Tuning a nanobody against holo-[acyl-carrier-protein] synthase

The binder covers a mostly helical surface on holo-[acyl-carrier-protein] synthase from Thermotogota. This surface combines a hydrophobic patch bordered by arginines, a polar area around a glutamate, and a loop that displays an isoleucine and a phenylalanine. All structures and binding effects described here come from computation rather than measurement.

Target sequence: MSKIGIDIVDMERLTPQMIDRIRMRVFSKSEIAEMEALKNPRRRIEYFAGRFAAKEAFFKALGIGIFNTVLDQVEVLADETGRPYLRVSEAVRSAYIGEYASCSVSISHDGSYAVAVVLLEK

Starting nanobody sequence: QVQLQESGGGSVQPGGSLTLSCAASGYTKSILRMGWFRQAPGKENEGVAAINTRSGDTTYADSVKGRFTISRDNAKDTVYLRMNSLKPEDTAIYYCASVFGRTFTSSLADYWGQGTQVTVSS

Co-folded model of the target and the binder:
Amino acid sequence: MSKIGIDIVDMERLTPQMIDRIRMRVFSKSEIAEMEALKNPRRRIEYFAGRFAAKEAFFKALGIGIFNTVLDQVEVLADETGRPYLRVSEAVRSAYIGEYASCSVSISHDGSYAVAVVLLEK
Amino acid sequence: QVQLQESGGGSVQPGGSLTLSCAASGYTKSILRMGWFRQAPGKENEGVAAINTRSGDTTYADSVKGRFTISRDNAKDTVYLRMNSLKPEDTAIYYCASVFGRTFTSSLADYWGQGTQVTVSS
């Protein structure tokens, strides 16, 4: 049976100070490198919000509660065409994913909102 | 910036009750969830209860379900933790914290209160 998670982030809630404090606790070095390669400050905020929402959506799809989520153990990276994809740690794969054959993610932005959907399929 | 101020800690006998409060000030629109962590002597910090400041949805650690109630007063930007049926195991420093997103872990908390001691002893 497939599982789905969705999360939405209001970018108006984000301040530069918040992003600076939490990005290293949420994102991998690869994700930080992708974000810092974006020159436009607005695009960096969109990157942060979209990937944050995607990580939350991933753990929602797994049914993992808010006290037990480990956001830095799932990466949301861009492929060569710019499309987001998930890369999970072996710990998360072993503990929670098991027999899921694929993990798909989609991210959209409009106005002040970033929305992410994660689909887990067997 | 956000400042959080706890109050209401103290000493009680087992079976007693206390209500903690946490008043938020500053740019409180950035907060999505508020709640409490606690740290007992020699133990790691753990999430106790959290409330979504927009929806009112609440989440509790298993160890406190049925005994603790988190609530909010949106007019005052204040969150309350009513603790009933207190046990010696509930003895800890209780910290109010806020997070921008869904995940409520000590590594992702944006702002922290100063902590308030709760002691439950015979």

Residues are numbered sequentially along each chain, not by an antibody scheme. The nanobody makes most of its contacts through its third binding loop, CDR3, where Phe100 lies on the hydrophobic patch, Arg102 and Thr103 meet target Glu56, and Phe104 rests against target Ile66 and Phe67. Each variant is built from and compared with the reference, the best design so far, which at first is the starting sequence.

Introduced into the reference, F100V, S107Q and D110W produce a large predicted loss in binding. The variant cannot be placed reliably on the target, so its new contacts are unknown. The replacements remove the ring that lies against target Leu14, Met18 and Phe52, along with the charge that pairs with target Arg21, and either could matter.

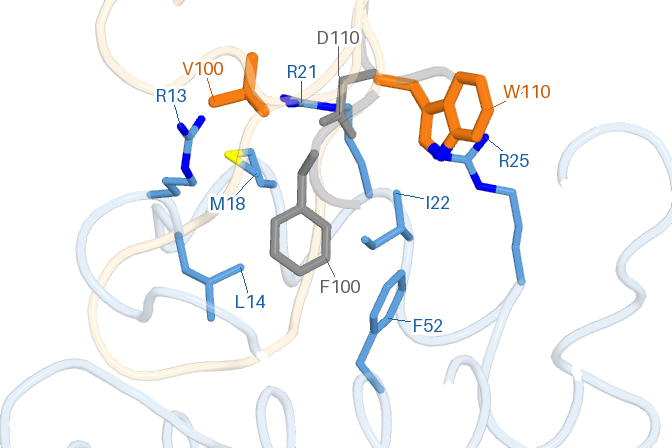
D110W and F100V, laid onto the earlier design's pose near target Met18, Arg21 and Phe52, with old side chains gray, new ones orange and target residues blue. These views use one predicted model apiece and draw its polar contacts as dashes; the text counts only contacts that most of the models share.

The sequence containing F104T and S107E is predicted to bind far more loosely. Again, no dependable structure emerges. Threonine offers much less surface than phenylalanine to target Ile66 and Phe67, a plausible cost, but its effect cannot be separated from that of the new glutamate.

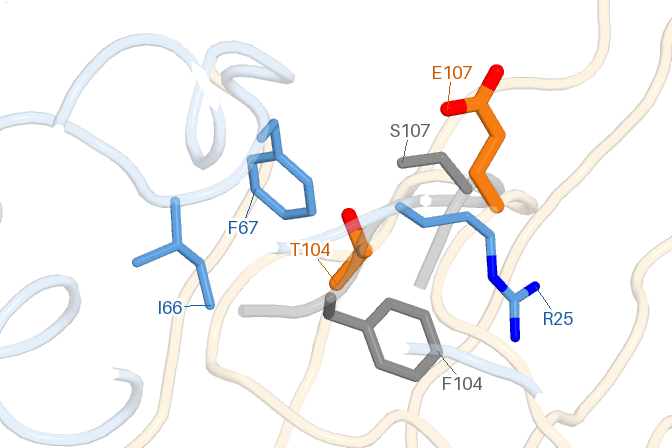
F104T and S107E with target Arg25, Ile66 and Phe67.

Adding D110L to the binder should make binding tighter. Binder Asp110 forms a salt bridge with target Arg21, whereas leucine lies against target Arg21 and Ile22 and hydrogen-bonds to the arginine through its backbone. Arginine has a hydrocarbon stem as well as a charged tip, and covering nonpolar surface here appears to be worth more than pairing charges. This variant becomes the reference.

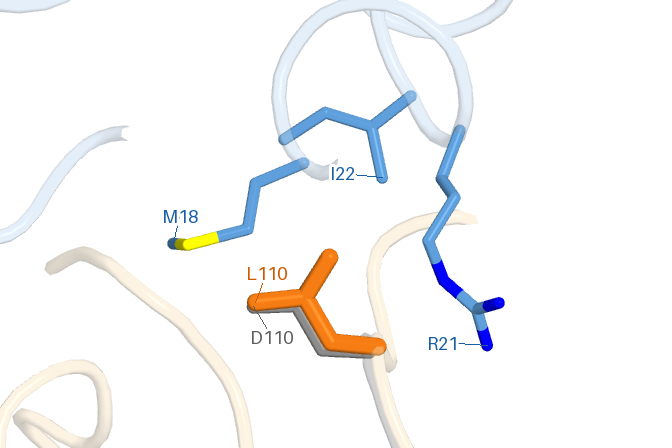
D110L with target Met18, Arg21 and Ile22.

Modeling suggests that, with F100V, R102Y and Y111L, the binder loses a great deal of affinity. Val100 reaches only Phe52 of the target's hydrophobic patch. Tyr102 keeps the arginine's packing but loses its salt bridge to target Glu56 and its hydrogen bonds to target Ile64 and Thr69. Leu111 makes no lasting contact, where tyrosine only grazed the target.

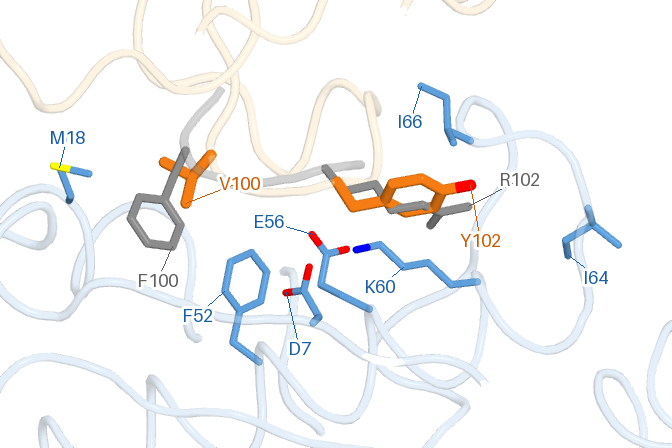
R102Y and F100V with target Phe52, Glu56, Lys60 and Ile66.

Placed in the reference, T103V, L110G and Y111F produce a computed loss in binding. Valine resembles threonine in shape but lacks the hydroxyl that bonds to target Glu56, and the neighboring binder Arg102 also loses its salt bridge. Gly110 gives up the leucine's packing, and the contact of Phe111 with target Arg21 apparently does not compensate.

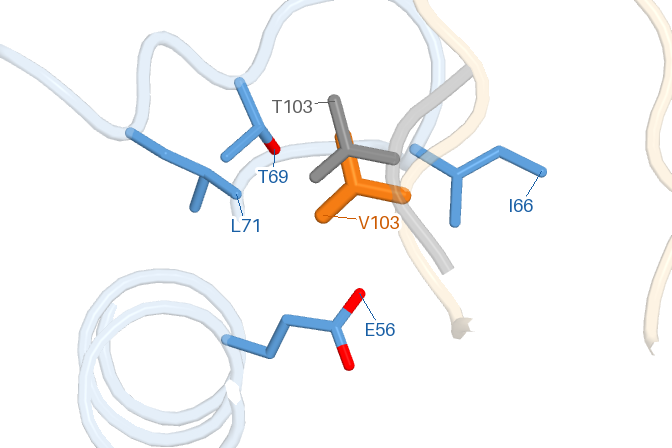
T103V with target Glu56, Thr69 and Leu71.

The sequence containing F100W, T105M and S106T is expected to bind much more loosely. The contacts do little to explain this. Trp100 still occupies the hydrophobic patch, Met105 meets target Phe67 as threonine did, and binder position 106 still has no stable partner.

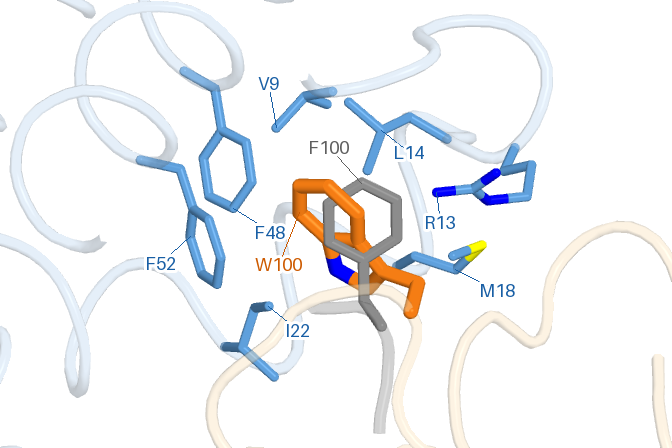
F100W with target Val9, Leu14, Met18, Phe48 and Phe52.

Adding K29H, A50L and G101R should make binding far weaker. The variant has no reliable modeled position. In the reference, binder Gly101 just brushes target Phe52 and Glu56, as binder Ala50 does target Ile66 and Phe67. A light contact need not mean spare room, and larger side chains may crowd these sites.

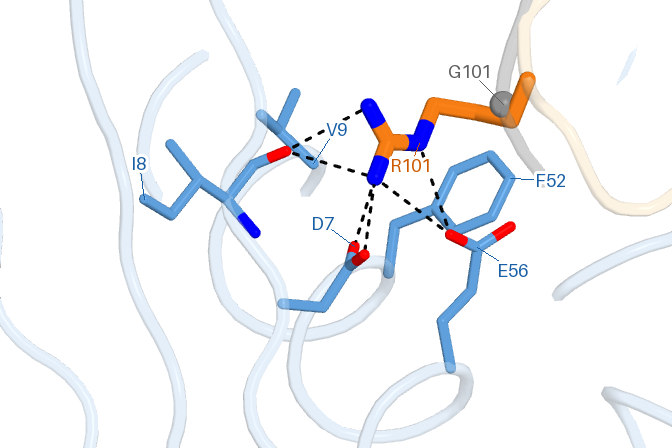
G101R with target Asp7, Val9, Phe52 and Glu56.

Modeling suggests that, with K29R and T103S, the binder gains affinity. Arg29, in CDR1, keeps the lysine's backbone hydrogen bond to target Arg13. Ser103 gives up threonine's packing against target Thr69 and Leu71, but it stays bonded to target Glu56 and adds a hydrogen bond to Thr69. The smaller side chain may position its hydroxyl better, although neither replacement is tested alone. Both enter the reference.

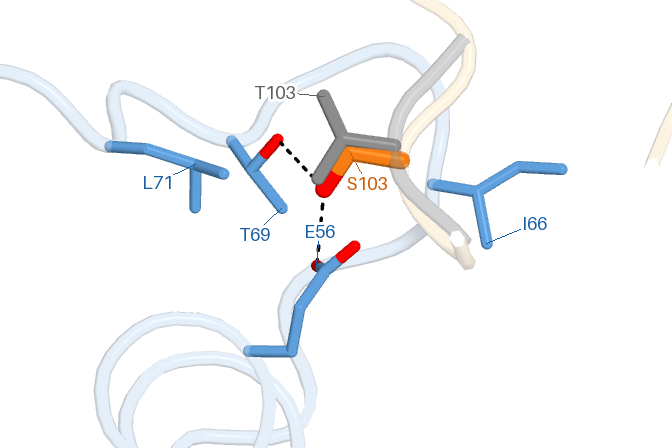
T103S with target Glu56, Thr69 and Leu71.

Introduced into this reference, F104G produces a large predicted loss in binding. No trustworthy complex is obtained. Binder Phe104 lies against target Ile66 and Phe67 while its backbone bonds to that of Ile66. Glycine removes the ring and makes the backbone more flexible, so it probably undermines both kinds of interaction.

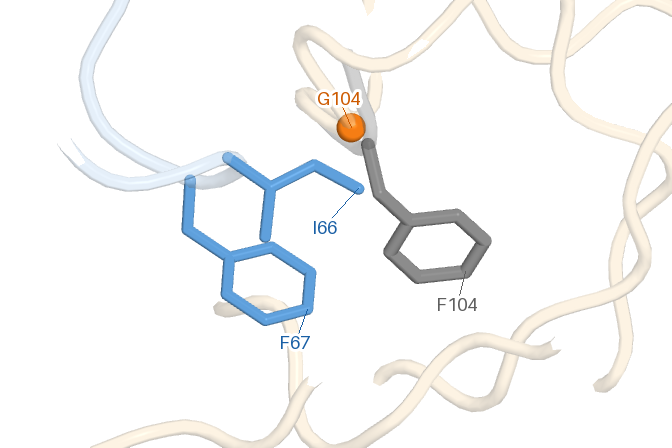
F104G with target Ile66 and Phe67.

The sequence containing R102K is predicted to bind more loosely. Lysine keeps the positive charge but turns it toward target Asp7 and the backbone of Ile8. It abandons the salt bridge to target Glu56, the hydrogen bond to Ile64 and the packing against Lys60 and Ile66. This site seems to favor arginine's broad, flat tip over charge alone.

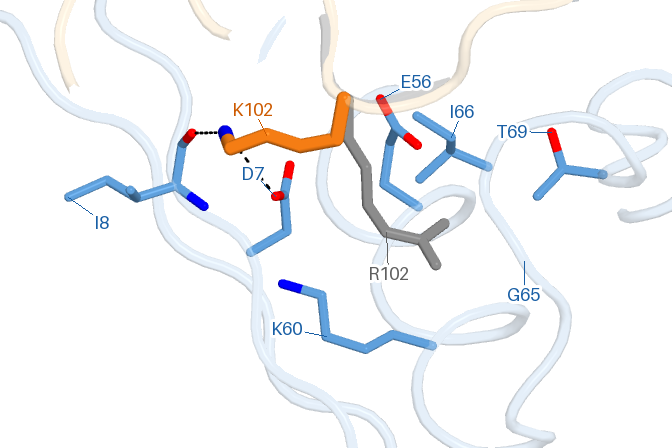
R102K with target Asp7, Ile8, Glu56 and Lys60.

Adding F104Y to the binder should make binding weaker. Tyrosine keeps the same backbone hydrogen bond and the same packing against target Ile66 and Phe67, so the contacts leave the result unexplained. One possibility is that its hydroxyl sheds water without finding a new partner.

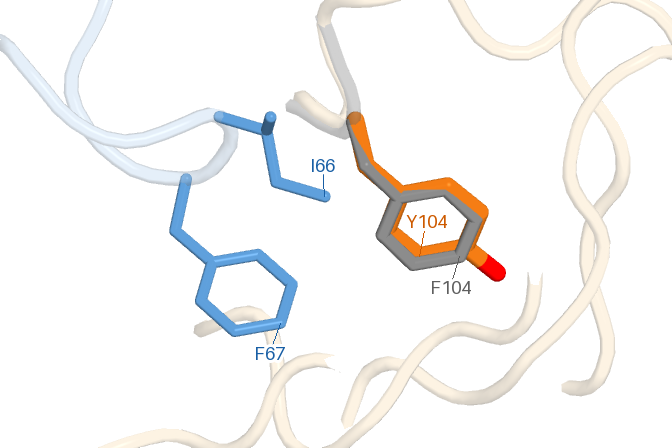
F104Y with target Ile66 and Phe67.

Modeling suggests that, with R29N and S103G, the binder loses affinity. Asn29 preserves the backbone bond to target Arg13. Gly103 likewise keeps its backbone bond to target Glu56, but it has no hydroxyl to offer Glu56 or Thr69. Binder Arg102 loses its salt bridge, as it did in the variant carrying Val103, which hints that the hydroxyl helps organize its neighbor.

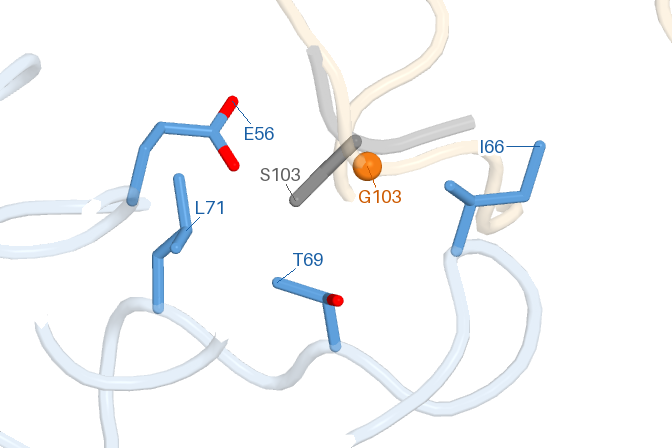
S103G with target Glu56 and Thr69.

Introduced into the reference, I31W and T105F produce a large computed loss in binding. Trp31 only skims target Arg13, as isoleucine did, while Phe105 meets target Thr69 instead of Phe67. Farther along CDR3, binder Ser107 and Ala109 lose their backbone bonds to target Arg25, suggesting that the added bulk shifts the loop.

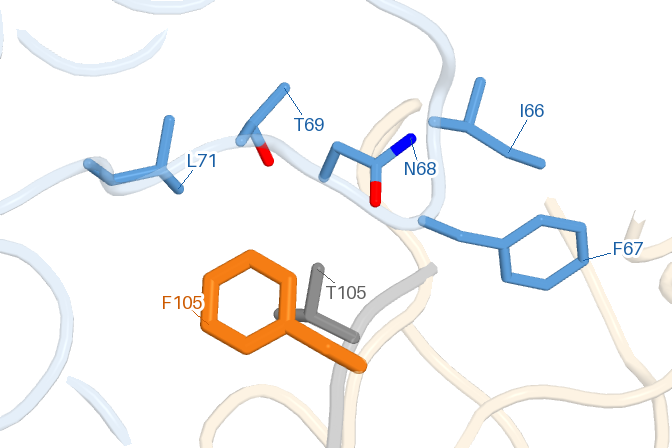
T105F with target Phe67, Asn68 and Thr69.

The sequence containing R54D, S107K and L108T is predicted to bind more tightly. In CDR2, Arg54 sits near the like charge of target Arg13, and aspartate turns that encounter into a salt bridge. Lys107 rests against target Arg25 in place of a backbone bond, and Thr108 keeps contact with target Leu71 while releasing Phe52. The charge reversal is an appealing explanation, but the gain belongs to the group, and all three join the reference.

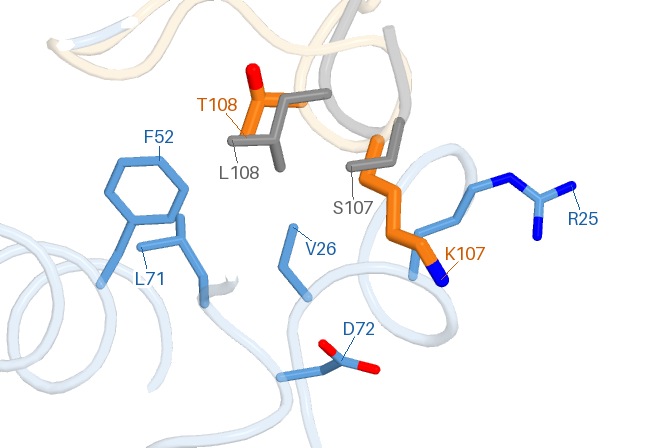
L108T and S107K with target Arg25, Phe52 and Leu71.

Adding S103N to this reference should make binding far weaker. Asparagine finds new partners in target Phe59, Asn68 and Leu71, but it forfeits serine's side-chain bonds to target Glu56 and Thr69. Elsewhere, binder Tyr27 and Ala50 lose contacts. The larger side chain may alter how the whole nanobody sits, a reminder that new local contacts need not add up to an improvement.

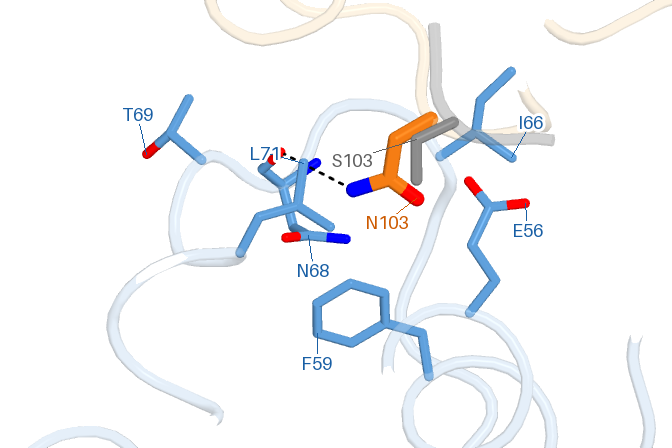
S103N with target Glu56, Phe59, Asn68 and Leu71.

Modeling suggests that, with S30W, the binder retains about the same affinity. Serine touches target Met18, and tryptophan extends this contact to target Arg13. Nearby, however, binder Tyr27 lets go of target Glu12 and Met18, so gains and losses may cancel. The reference keeps its serine.

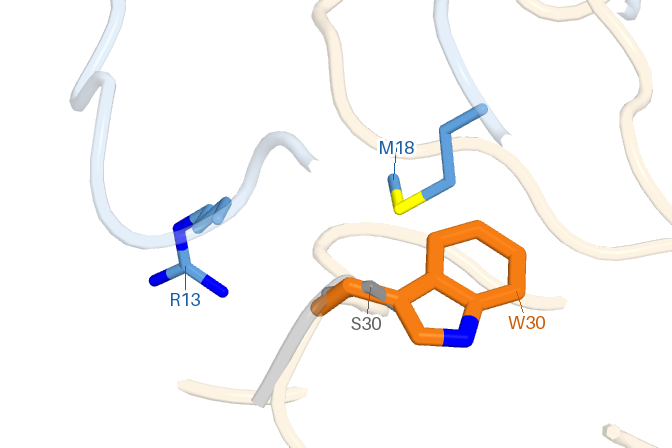
S30W with target Arg13 and Met18.

Placed in the reference, F100L and R102H produce a large predicted loss in binding. Leu100 stays on the hydrophobic patch, exchanging target Val9 for Ile22. His102, shorter than arginine and usually neutral, loses the salt bridge to target Glu56, the bond to Ile64 and the packing against Ile66. That looks like the costlier change, though the pair is tested together.

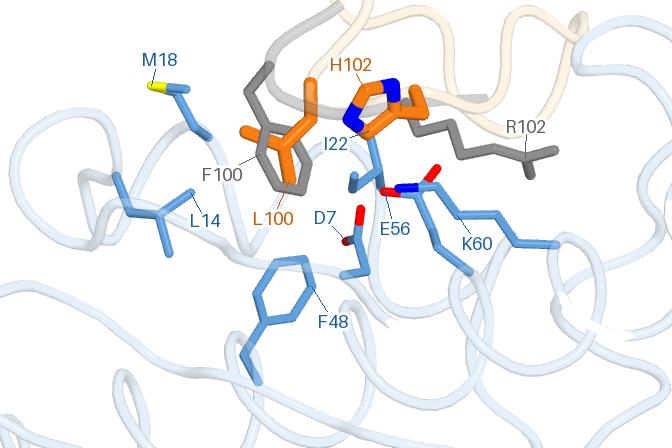
R102H and F100L with target Leu14, Ile22, Glu56 and Lys60.

The sequence containing F100V, K107R and L110D is expected to bind more loosely. Arg107 gains a salt bridge to target Asp72, and Asp110 restores the one to target Arg21. Meanwhile, Val100 no longer reaches target Phe48 and Phe52, and the leucine's contact with target Met18 and Ile22 disappears. The new charge pairs apparently fail to repay the lost nonpolar packing, and the reference stands.

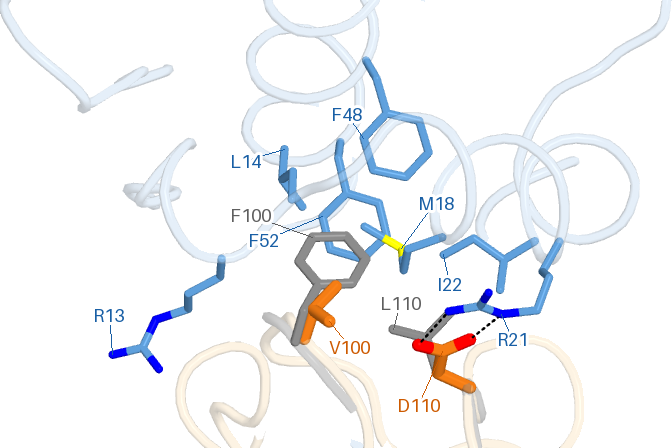
F100V and L110D with target Met18, Arg21, Ile22 and Phe52.

The best design overall carries K29R, R54D, T103S, S107K, L108T and D110L. It is predicted to bind far better than the starting nanobody, and its interface is modeled with confidence.

Final nanobody sequence: QVQLQESGGGSVQPGGSLTLSCAASGYTRSILRMGWFRQAPGKENEGVAAINTDSGDTTYADSVKGRFTISRDNAKDTVYLRMNSLKPEDTAIYYCASVFGRSFTSKTALYWGQGTQVTVSS

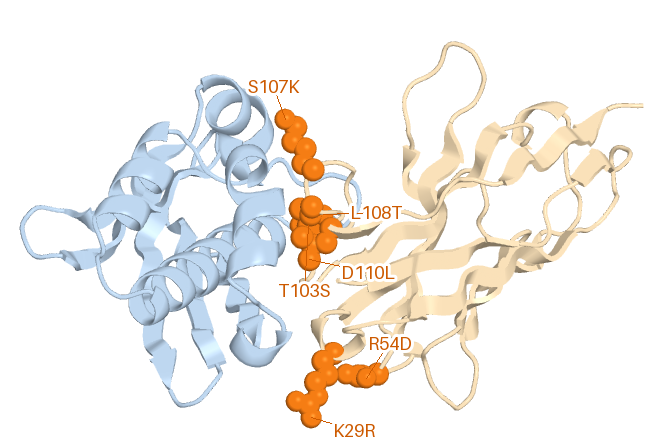
The whole final complex, with the target pale blue, the binder pale orange and the side chains that differ from the start as orange spheres.

Against this target, the predictions favor a closely fitted CDR3 core. At binder position 102 they favor arginine, which pairs with target Glu56 while reaching Ile64 and Ile66. At 103 they favor a small side chain with a hydroxyl, such as the serine that bonds to target Glu56 and Thr69. At 104 they favor phenylalanine against target Ile66 and Phe67. Phenylalanine also seems best kept at 100, on the hydrophobic patch, although every replacement there comes with other changes.

Around that core, the predictions favor leucine over aspartate at binder position 110, beside target Arg21 and Ile22. They also favor, as a group, an acid at 54 facing target Arg13, lysine at 107 along target Arg25 and threonine at 108 against target Leu71.

They disfavor designs that strip side chains from the core, add bulk at binder positions 101, 103 or 105, or trade nonpolar packing for salt bridges, though the evidence for 101 and 105 comes only from combined replacements. Even the conservative R102K and F104Y lower predicted affinity, so a side chain in this core appears to need the right shape as well as the right chemical class.